Designing a nanobody against a HEAT repeat protein from Catenibacillus scindens

Target, a HEAT repeat protein or possibly one domain of it: MSKLDKVQKVVHKGKVHELVKLTQDKEEEIRMAAVSGLGEVGGDDGFNALIALLESEDEEIKIAAVKALAIVNNDHAETHLRYLMEHDSNPKIQEAIRKSLSILSKSSH

Starting binder, a nanobody of 113 residues: DVQLVESGGGLVQPGGSLRLSCAASESLASFNSMAWYRQGPGEQRELVAVIIFEDIKLYADSVKGRFTISRDNAKNMVYLLMSNLRPEDTAVYYCNRLSDGPWGQGTQVTVSS

Modelled complex:
């Protein structure tokens, strides 16, 4: 069973703590799958984990967390994304936030 | 909620190519990742390829360099382009989110001379 198969099973069982550990995996693909999985699991725990990842020093983790917040079912995702947009001048972060906010506005319908 | 229907399988000779399609009943833009899995005869279902968000593509070692996953959110489609097929690629192929179910009927790929 591959590490990606392990991430899949962790997502299915809703184990947020295990996904958070996997965001620190040595392999980039596993880190990205774990962040994506936090969005799939969602709930308060998945949302709070993603919000914490917005503070990551790893640019790719931060961008992934921004993208995952677009699909989590939490009313506060937009507020956090707008705050980050105002406080992070990185053009890549800014672009990811704009895309996520666009998705959030459409899915609220 | 979202229904996913796999198609494009068939019988092909070794070295051949196929493109699998996965049609979604709802917008794929609402999903972080999409994946292809396969289950060979007497084997467990295994993850073959994943596209995370829209542009990060990851593959099982057994298919790297031969398979390409892609997605078209406008058409609500996910694809798996398979080239240089081998008998060990024979399986039922499924698409899904990066999750452990539920599963559709899949599409059969058979690689045989």
């Amino acid at each position: 069973m591959s590490k990606l198969d392990k991430v899949q099973k962790v997502v299915h069982k809703g184990k947020v703590h295990e996904l958070v550990k996997l965001t620190q995996d040595k392999e980039e693909e596993i880190r990205m799958a774990a962040v994506s999985g936090l969005g799939e699991v969602g709930g308060d725990d998945g949302f709070n984990a993603l919000i914490a990842l917005l503070e990551s020093e790893d640019e790719e983790i931060k961008i992934a967390a921004v993208k995952a917040l677009a699909i989590v079912n939490n009313d506060h995702a937009e507020t956090h994304l707008r705050y980050l947009m105002e406080h992070d001048s990185n053009p890549k972060i800014q672009e990811a936030i704009r895309k996520s906010l666009s998705i959030l506005s459409k899915s609220s319908h | 909620d979202v229904q996913l229907v796999e198609s494009g399988g068939g019988l092909v000779q070794p070295g051949g190519s196929l493109r699998l399609s996965c049609a979604a009943s709802e917008s794929l833009a609402s999903f972080n990742s999409m994946a292809w899995y396969r289950q060979g005869p007497g084997e467990q279902r295994e993850l073959v390829a994943v596209i995370i968000f829209e542009d990060i593509k990851l593959y099982a070692d057994s298919v790297k360099g031969r398979f390409t996953i892609s997605r078209d959110n406008a058409k609500n489609m996910v694809y798996l382009l398979m080239s240089n097929l081998r008998p060990e690629d024979t399986a039922v192929y499924y698409c899904n989110r990066l999750s452990d179910g539920p599963w559709g009927q899949g599409t059969q790929v058979t690689v045989s001379s």

The site was largely helical. It included the target's L4, Q8 and H12 near the N-terminus, a middle stretch from E29 through M32, A33 and S36 to E40, and a patch around A64, K67, A68 and I71. Residues are numbered sequentially along each chain, not by an antibody scheme. All structures and binding changes here came from a computational model, and none was measured. Each candidate was made from the running best, initially the starting binder.

1. L98S changed a CDR3 leucine that lay against the target's Q8. The L98S form of the binder was predicted to grip the target far less tightly. It could not be placed reliably, which suggested that the starting interface needed more nonpolar bulk here than serine offered.

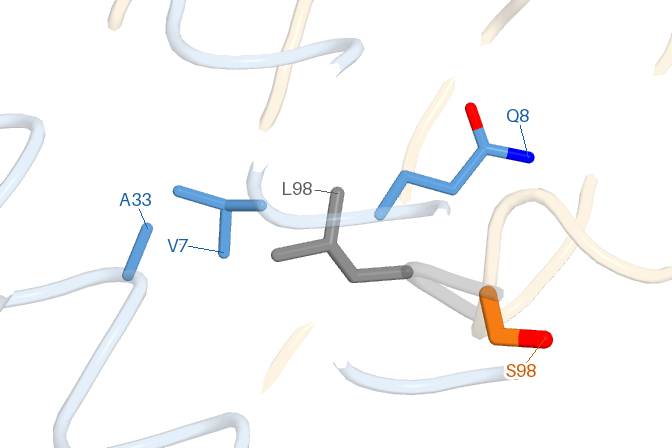
L98S laid onto the earlier pose near target V7, Q8 and A33, with the old side chain gray, the new one orange and target residues blue. Throughout, dashed lines are the polar contacts of just the one model drawn; the discussion ignores those that don't recur across predictions.

2. I52N/L58V/R97L altered CDR2 and CDR3. The binder's I52 had touched target M32 and A33, its L58 had touched L4 and E29, and its R97 had formed a salt bridge with E40. When assessed, this binder was predicted to underperform the running best by a wide margin. No dependable pose emerged. A polar amide facing a nonpolar patch, a shorter side chain and a lost charge pair could each have contributed.

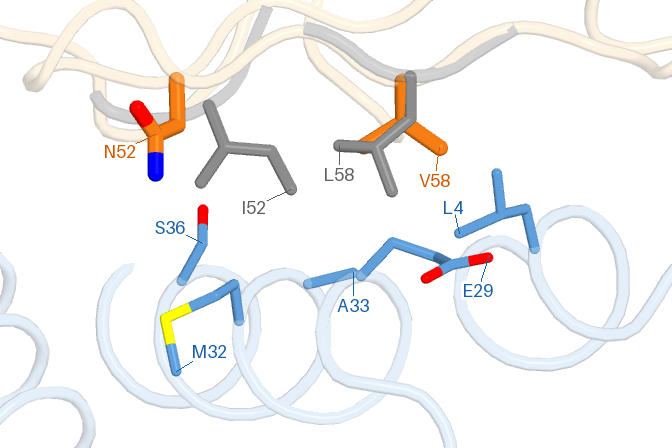
L58V and I52N laid onto the earlier pose near target L4, E29, M32, A33 and S36.

3. I52V removed a single carbon from the CDR2 side chain covering target M32 and A33. In the computational screen, it was predicted to weaken binding. The pose became uncertain, so in this background even a small loss of packing may have mattered.

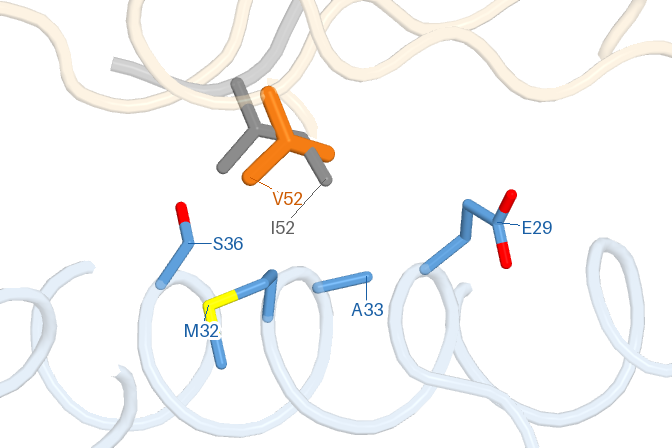
I52V with target E29, M32, A33 and S36.

4. L98H/S99N changed CDR3 neighbors that both met target Q8, the leucine by packing and the serine through a backbone hydrogen bond. Carrying this pair, the binder was expected to be severely impaired relative to the running best. Its placement was unresolved. As in candidate 1, a more polar residue had replaced the leucine, though the asparagine could have shared responsibility.

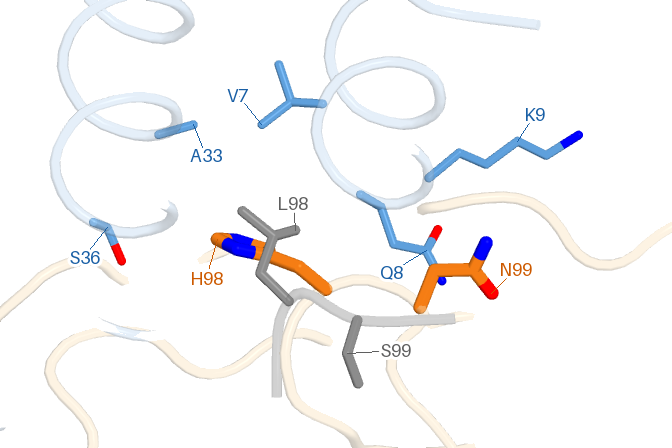
L98H and S99N laid onto the earlier pose near target V7, Q8, K9, A33 and S36.

5. F31I/L58P/R97M involved all three CDRs. The binder's F31 had no consistent contact, its L58 rested on target L4 and E29, and its R97 paired with E40. The model put this candidate roughly on par with the running best. Proline kept the leucine's partners, while isoleucine only grazed target I71 and methionine grazed E40. The binder's framework reached target M1, but some contacts with Q8 and A68 disappeared. The salt bridge seemed dispensable, or else its loss was offset.

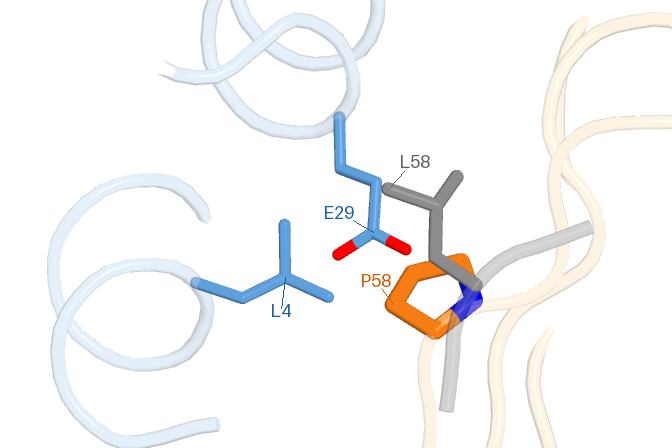
L58P with target L4 and E29.

6. I52G removed the CDR2 side chain that sat over target M32 and A33. The model flagged a possible large affinity loss. No trustworthy pose remained. Glycine probably left the patch uncovered and may also have loosened the loop.

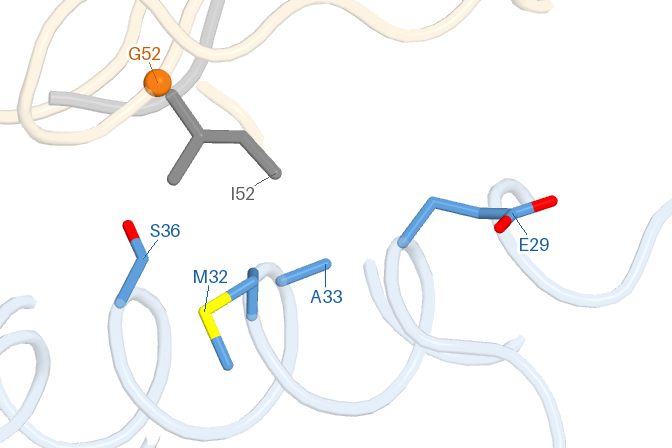
I52G laid onto the earlier pose near target E29, M32, A33 and S36.

7. N32L replaced a CDR1 asparagine that touched target I71. The N32L form was predicted to grip the target more tightly, and it became the running best. Leucine spread across target S36, G39, A68 and I71. Small residues beside an isoleucine offer a largely nonpolar surface, which probably suited a hydrocarbon better than an amide. The gain came even though the binder's Y37 and L98 stopped packing against target Q8, which its L47 now touched.

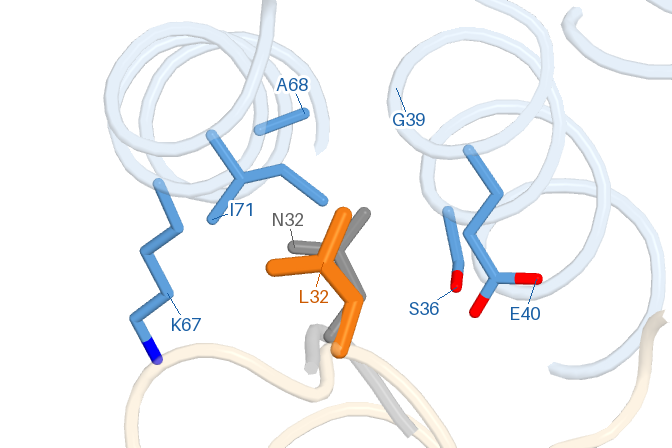
N32L with target S36, G39, E40, K67, A68 and I71.

8. F31M/F53L/I56Y changed the binder's F31, still without a regular partner, and two CDR2 residues. Of these, F53 lay across target M32, S36, A64 and K67, and I56 touched E29 and M32. On assessment, the binder was expected to underperform the running best. Methionine found no lasting contact, leucine kept the phenylalanine's partners, and tyrosine met target E28 and M32 while hydrogen bonding to E28 and E60. These contacts did not explain the decline.

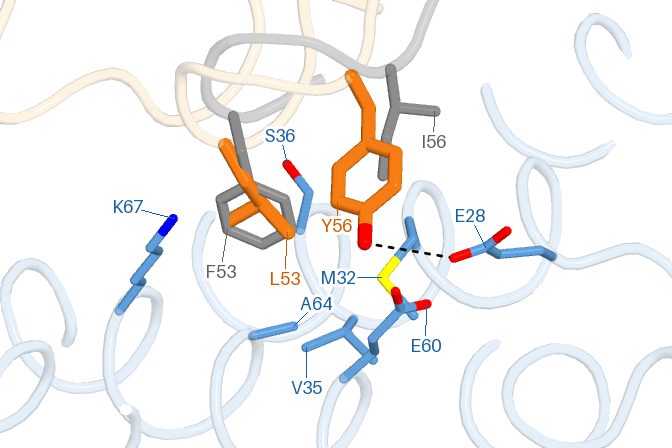
F53L and I56Y with target E28, M32, S36, E60, A64 and K67.

9. L32A/F53L/I56L edited the CDR1 leucine covering target S36, G39, A68 and I71, along with the CDR2 residues spanning target E29, M32, S36, A64 and K67. The screen predicted weaker binding. Alanine reached only target S36 and E40, with a backbone hydrogen bond to the latter. The CDR2 leucines kept similar contacts, and the binder's D55 gained a salt bridge to target K67. Lost coverage of target G39 and I71 was a plausible cause, though it was not isolated.

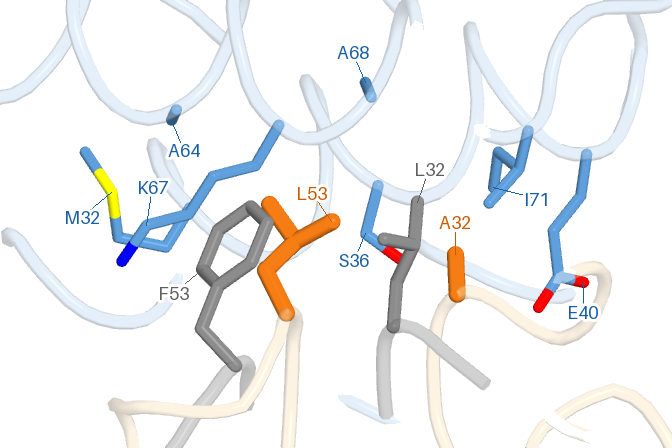
F53L and L32A with target M32, S36, E40, A64, K67, A68 and I71.

10. S30N/F53W/D100F changed one residue in each CDR. The binder's S30 had brushed target I71, its F53 had covered M32, S36, A64 and K67, and its D100 had hydrogen bonded to H12. With these edits, computed binding was impaired relative to the running best. Asparagine had no stable partner, and the new phenylalanine lay against target Q8 and H12. Tryptophan touched target K67 and I103 but left M32, S36 and A64, while the binder's I52 also lost M32. The larger ring may not have fitted there.

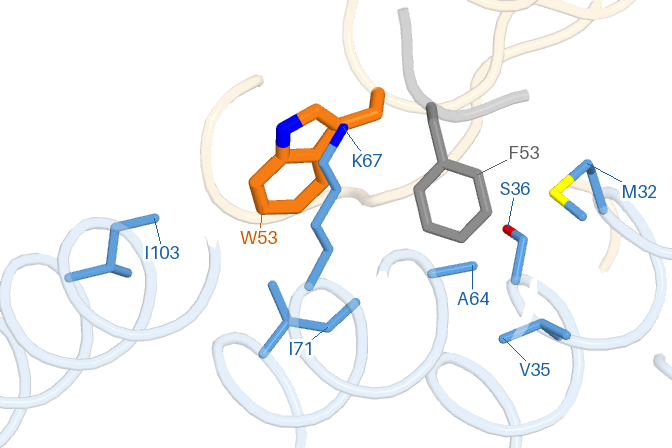
F53W with target M32, S36, A64, K67, I71 and I103.

11. I52V/D100G shortened the CDR2 residue over target M32 and A33 and removed the CDR3 side chain bonded to target H12. The model rated this a likely better binder, and both edits were carried forward. Valine kept target M32 and A33 and added S36, while glycine made no persistent contact. The binder's S33 switched its hydrogen bond from target S36 to E40, and its Y37 regained Q8. Since I52V alone had been unfavorable in candidate 3, its effect apparently depended on context, perhaps the binder's L32 or G100.

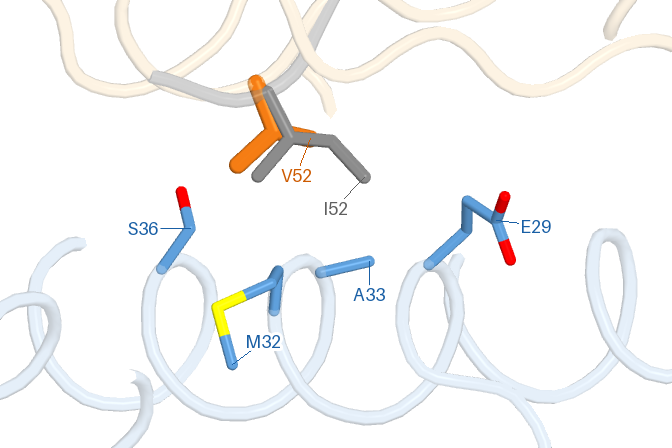
I52V with target E29, M32, A33 and S36.

12. K57A trimmed a CDR2 lysine that only skimmed target E29. It was flagged as probably neutral for predicted affinity and was not kept. Alanine was just as peripheral, suggesting that the lysine's charge had contributed little despite the nearby glutamate.

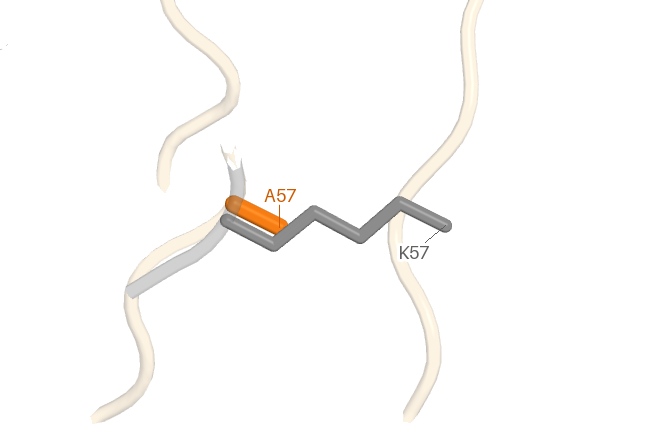
K57A, with no target residue close enough to be drawn.

13. F53L/I56Y/L58I reworked CDR2. The binder's F53 had contacted target M32, S36, A64 and K67, its I56 had met E29 and M32, and its L58 had met L4, E29, I30 and A33. This form was predicted to hold the target more tightly and became the running best. Leucine exchanged target K67 for A68, tyrosine added E28, and isoleucine kept L4, E29 and A33. The backbones of the binder's L32 and L98 gained hydrogen bonds to target S36 and E40, respectively. F53L/I56Y had also appeared in the less favorable candidate 8, so the gain probably reflected how the whole combination fitted this background.

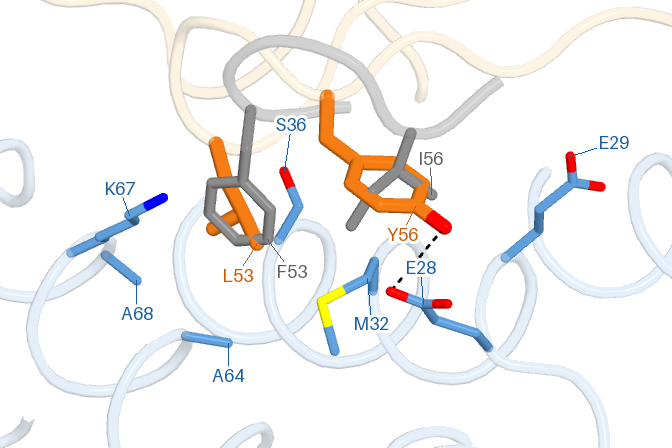
F53L and I56Y with target E28, E29, M32, S36, A64, K67 and A68.

14. F31Q/D55E changed two residues on the fringe: F31 in CDR1 grazed target I71, and D55 in CDR2 grazed target K67. Once assessed, the binder was predicted to fall far short of the running best. Glutamine had no regular partner, and the longer glutamate came near the like charge of target E60. Target S36 lost its hydrogen bond to the binder's L32 and its packing with V52 and L53. Repulsion may have displaced the loops, although losing the phenylalanine could also have mattered.

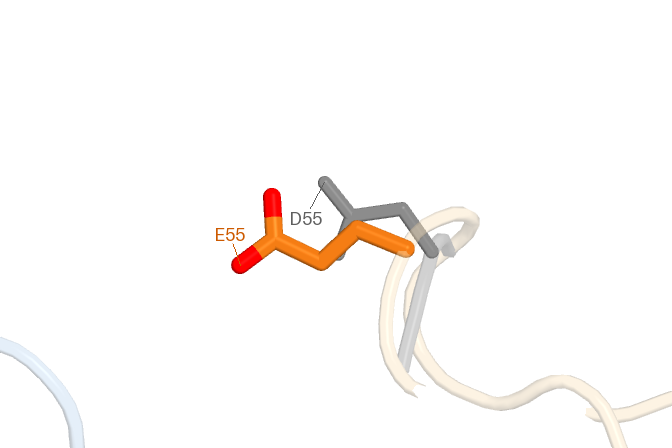
D55E with the old binder laid onto the new pose and no target residue close enough to be drawn.

15. Y56I/G100S replaced the CDR2 tyrosine lying along target E28, E29 and M32 and the CDR3 glycine just within reach of target Q8. The screen predicted essentially unchanged binding, and the running best stood. Isoleucine retained only target M32, while serine hydrogen bonded to H12. Either the changes offset each other or neither mattered much.

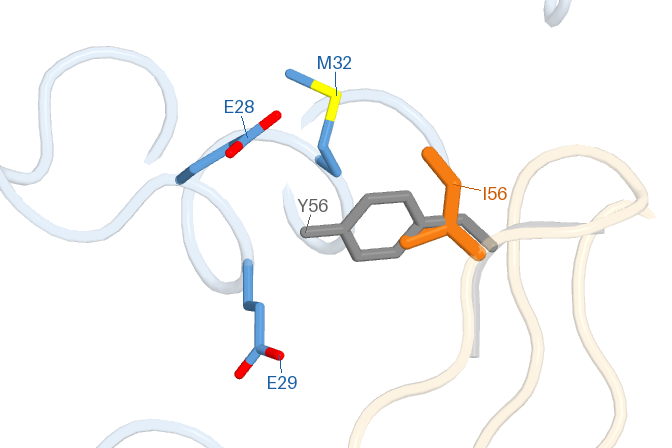
Y56I with target E28, E29 and M32.

16. G100D restored the original CDR3 aspartate where glycine had marginal contact with target Q8. Carrying it, the binder was about unchanged in predicted binding, and the edit was not kept. Aspartate hydrogen bonded to target Q8 and H12, while the binder's S99 lost its backbone bond to H12. The new bonds may only have repaid that loss and the cost of shedding water. Glycine thus seemed unlikely to explain candidate 11 by itself.

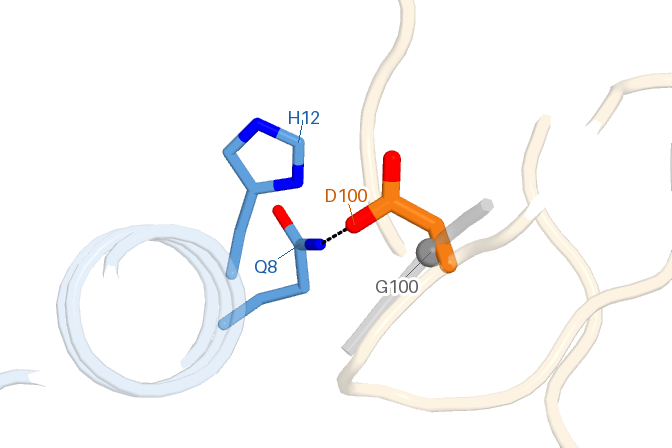
G100D with target Q8 and H12.

17. S33G/Y56L/I58P altered CDR1 and CDR2. The binder's S33 had hydrogen bonded to target E40, its Y56 had covered E28, E29 and M32, and its I58 had touched L4, E29 and A33. The model judged this a likely much poorer binder than the running best. Glycine bonded to target E40 through its backbone, leucine kept only M32, and proline lost A33. The binder's V52 also left target M32, and its L53 left S36. Proline had been tolerated in candidate 5, so the combined thinning of contacts was a likelier explanation than proline alone.

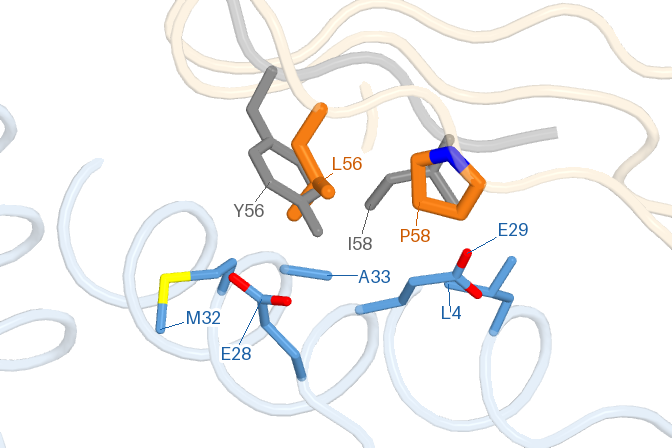
Y56L and I58P with target L4, E28, E29, M32 and A33.

The overall best was candidate 13, which carried N32L/I52V/F53L/I56Y/L58I/D100G. It was predicted to bind far better than the starting design, with a confidently modelled interface.

Final binder: DVQLVESGGGLVQPGGSLRLSCAASESLASFLSMAWYRQGPGEQRELVAVIVLEDYKIYADSVKGRFTISRDNAKNMVYLLMSNLRPEDTAVYYCNRLSGGPWGQGTQVTVSS

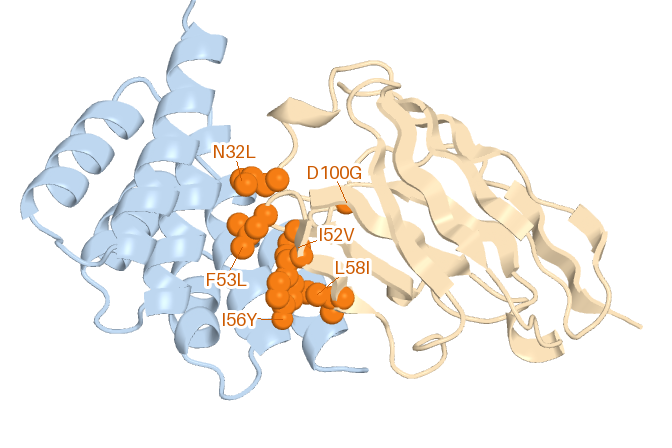
The whole final complex, with the target pale blue, the binder pale orange and side chains that differ from the start as orange spheres.

The predictions favored medium-sized nonpolar side chains over this target's helices. The clearest case was leucine at binder position 32, covering target G39, A68 and I71. In CDR2, the favored combination placed valine at 52 and leucine at 53 over target M32 and S36, with the leucine extending to A64 and A68, and isoleucine at 58 against target L4, E29 and A33. Tyrosine at binder position 56 covered target E28, E29 and M32, though isoleucine served about as well in one combination.

The modelled interface also held the binder's L98 against target Q8 and V11, supported by framework Y37 at Q8 and L47 at L4. Target E40 took hydrogen bonds from the binder's S33, S99 and the backbone of L98. Binder positions 57 and 100 looked permissive, and extra hydrogen bonds from 100 brought no predicted gain.

The predictions argued against serine at binder position 98 and glycine at 52. With less certainty, because other edits accompanied them, they also disfavored alanine at 32, asparagine at 52, tryptophan at 53, histidine at 98, and a glutamate at 55 that approached target E60.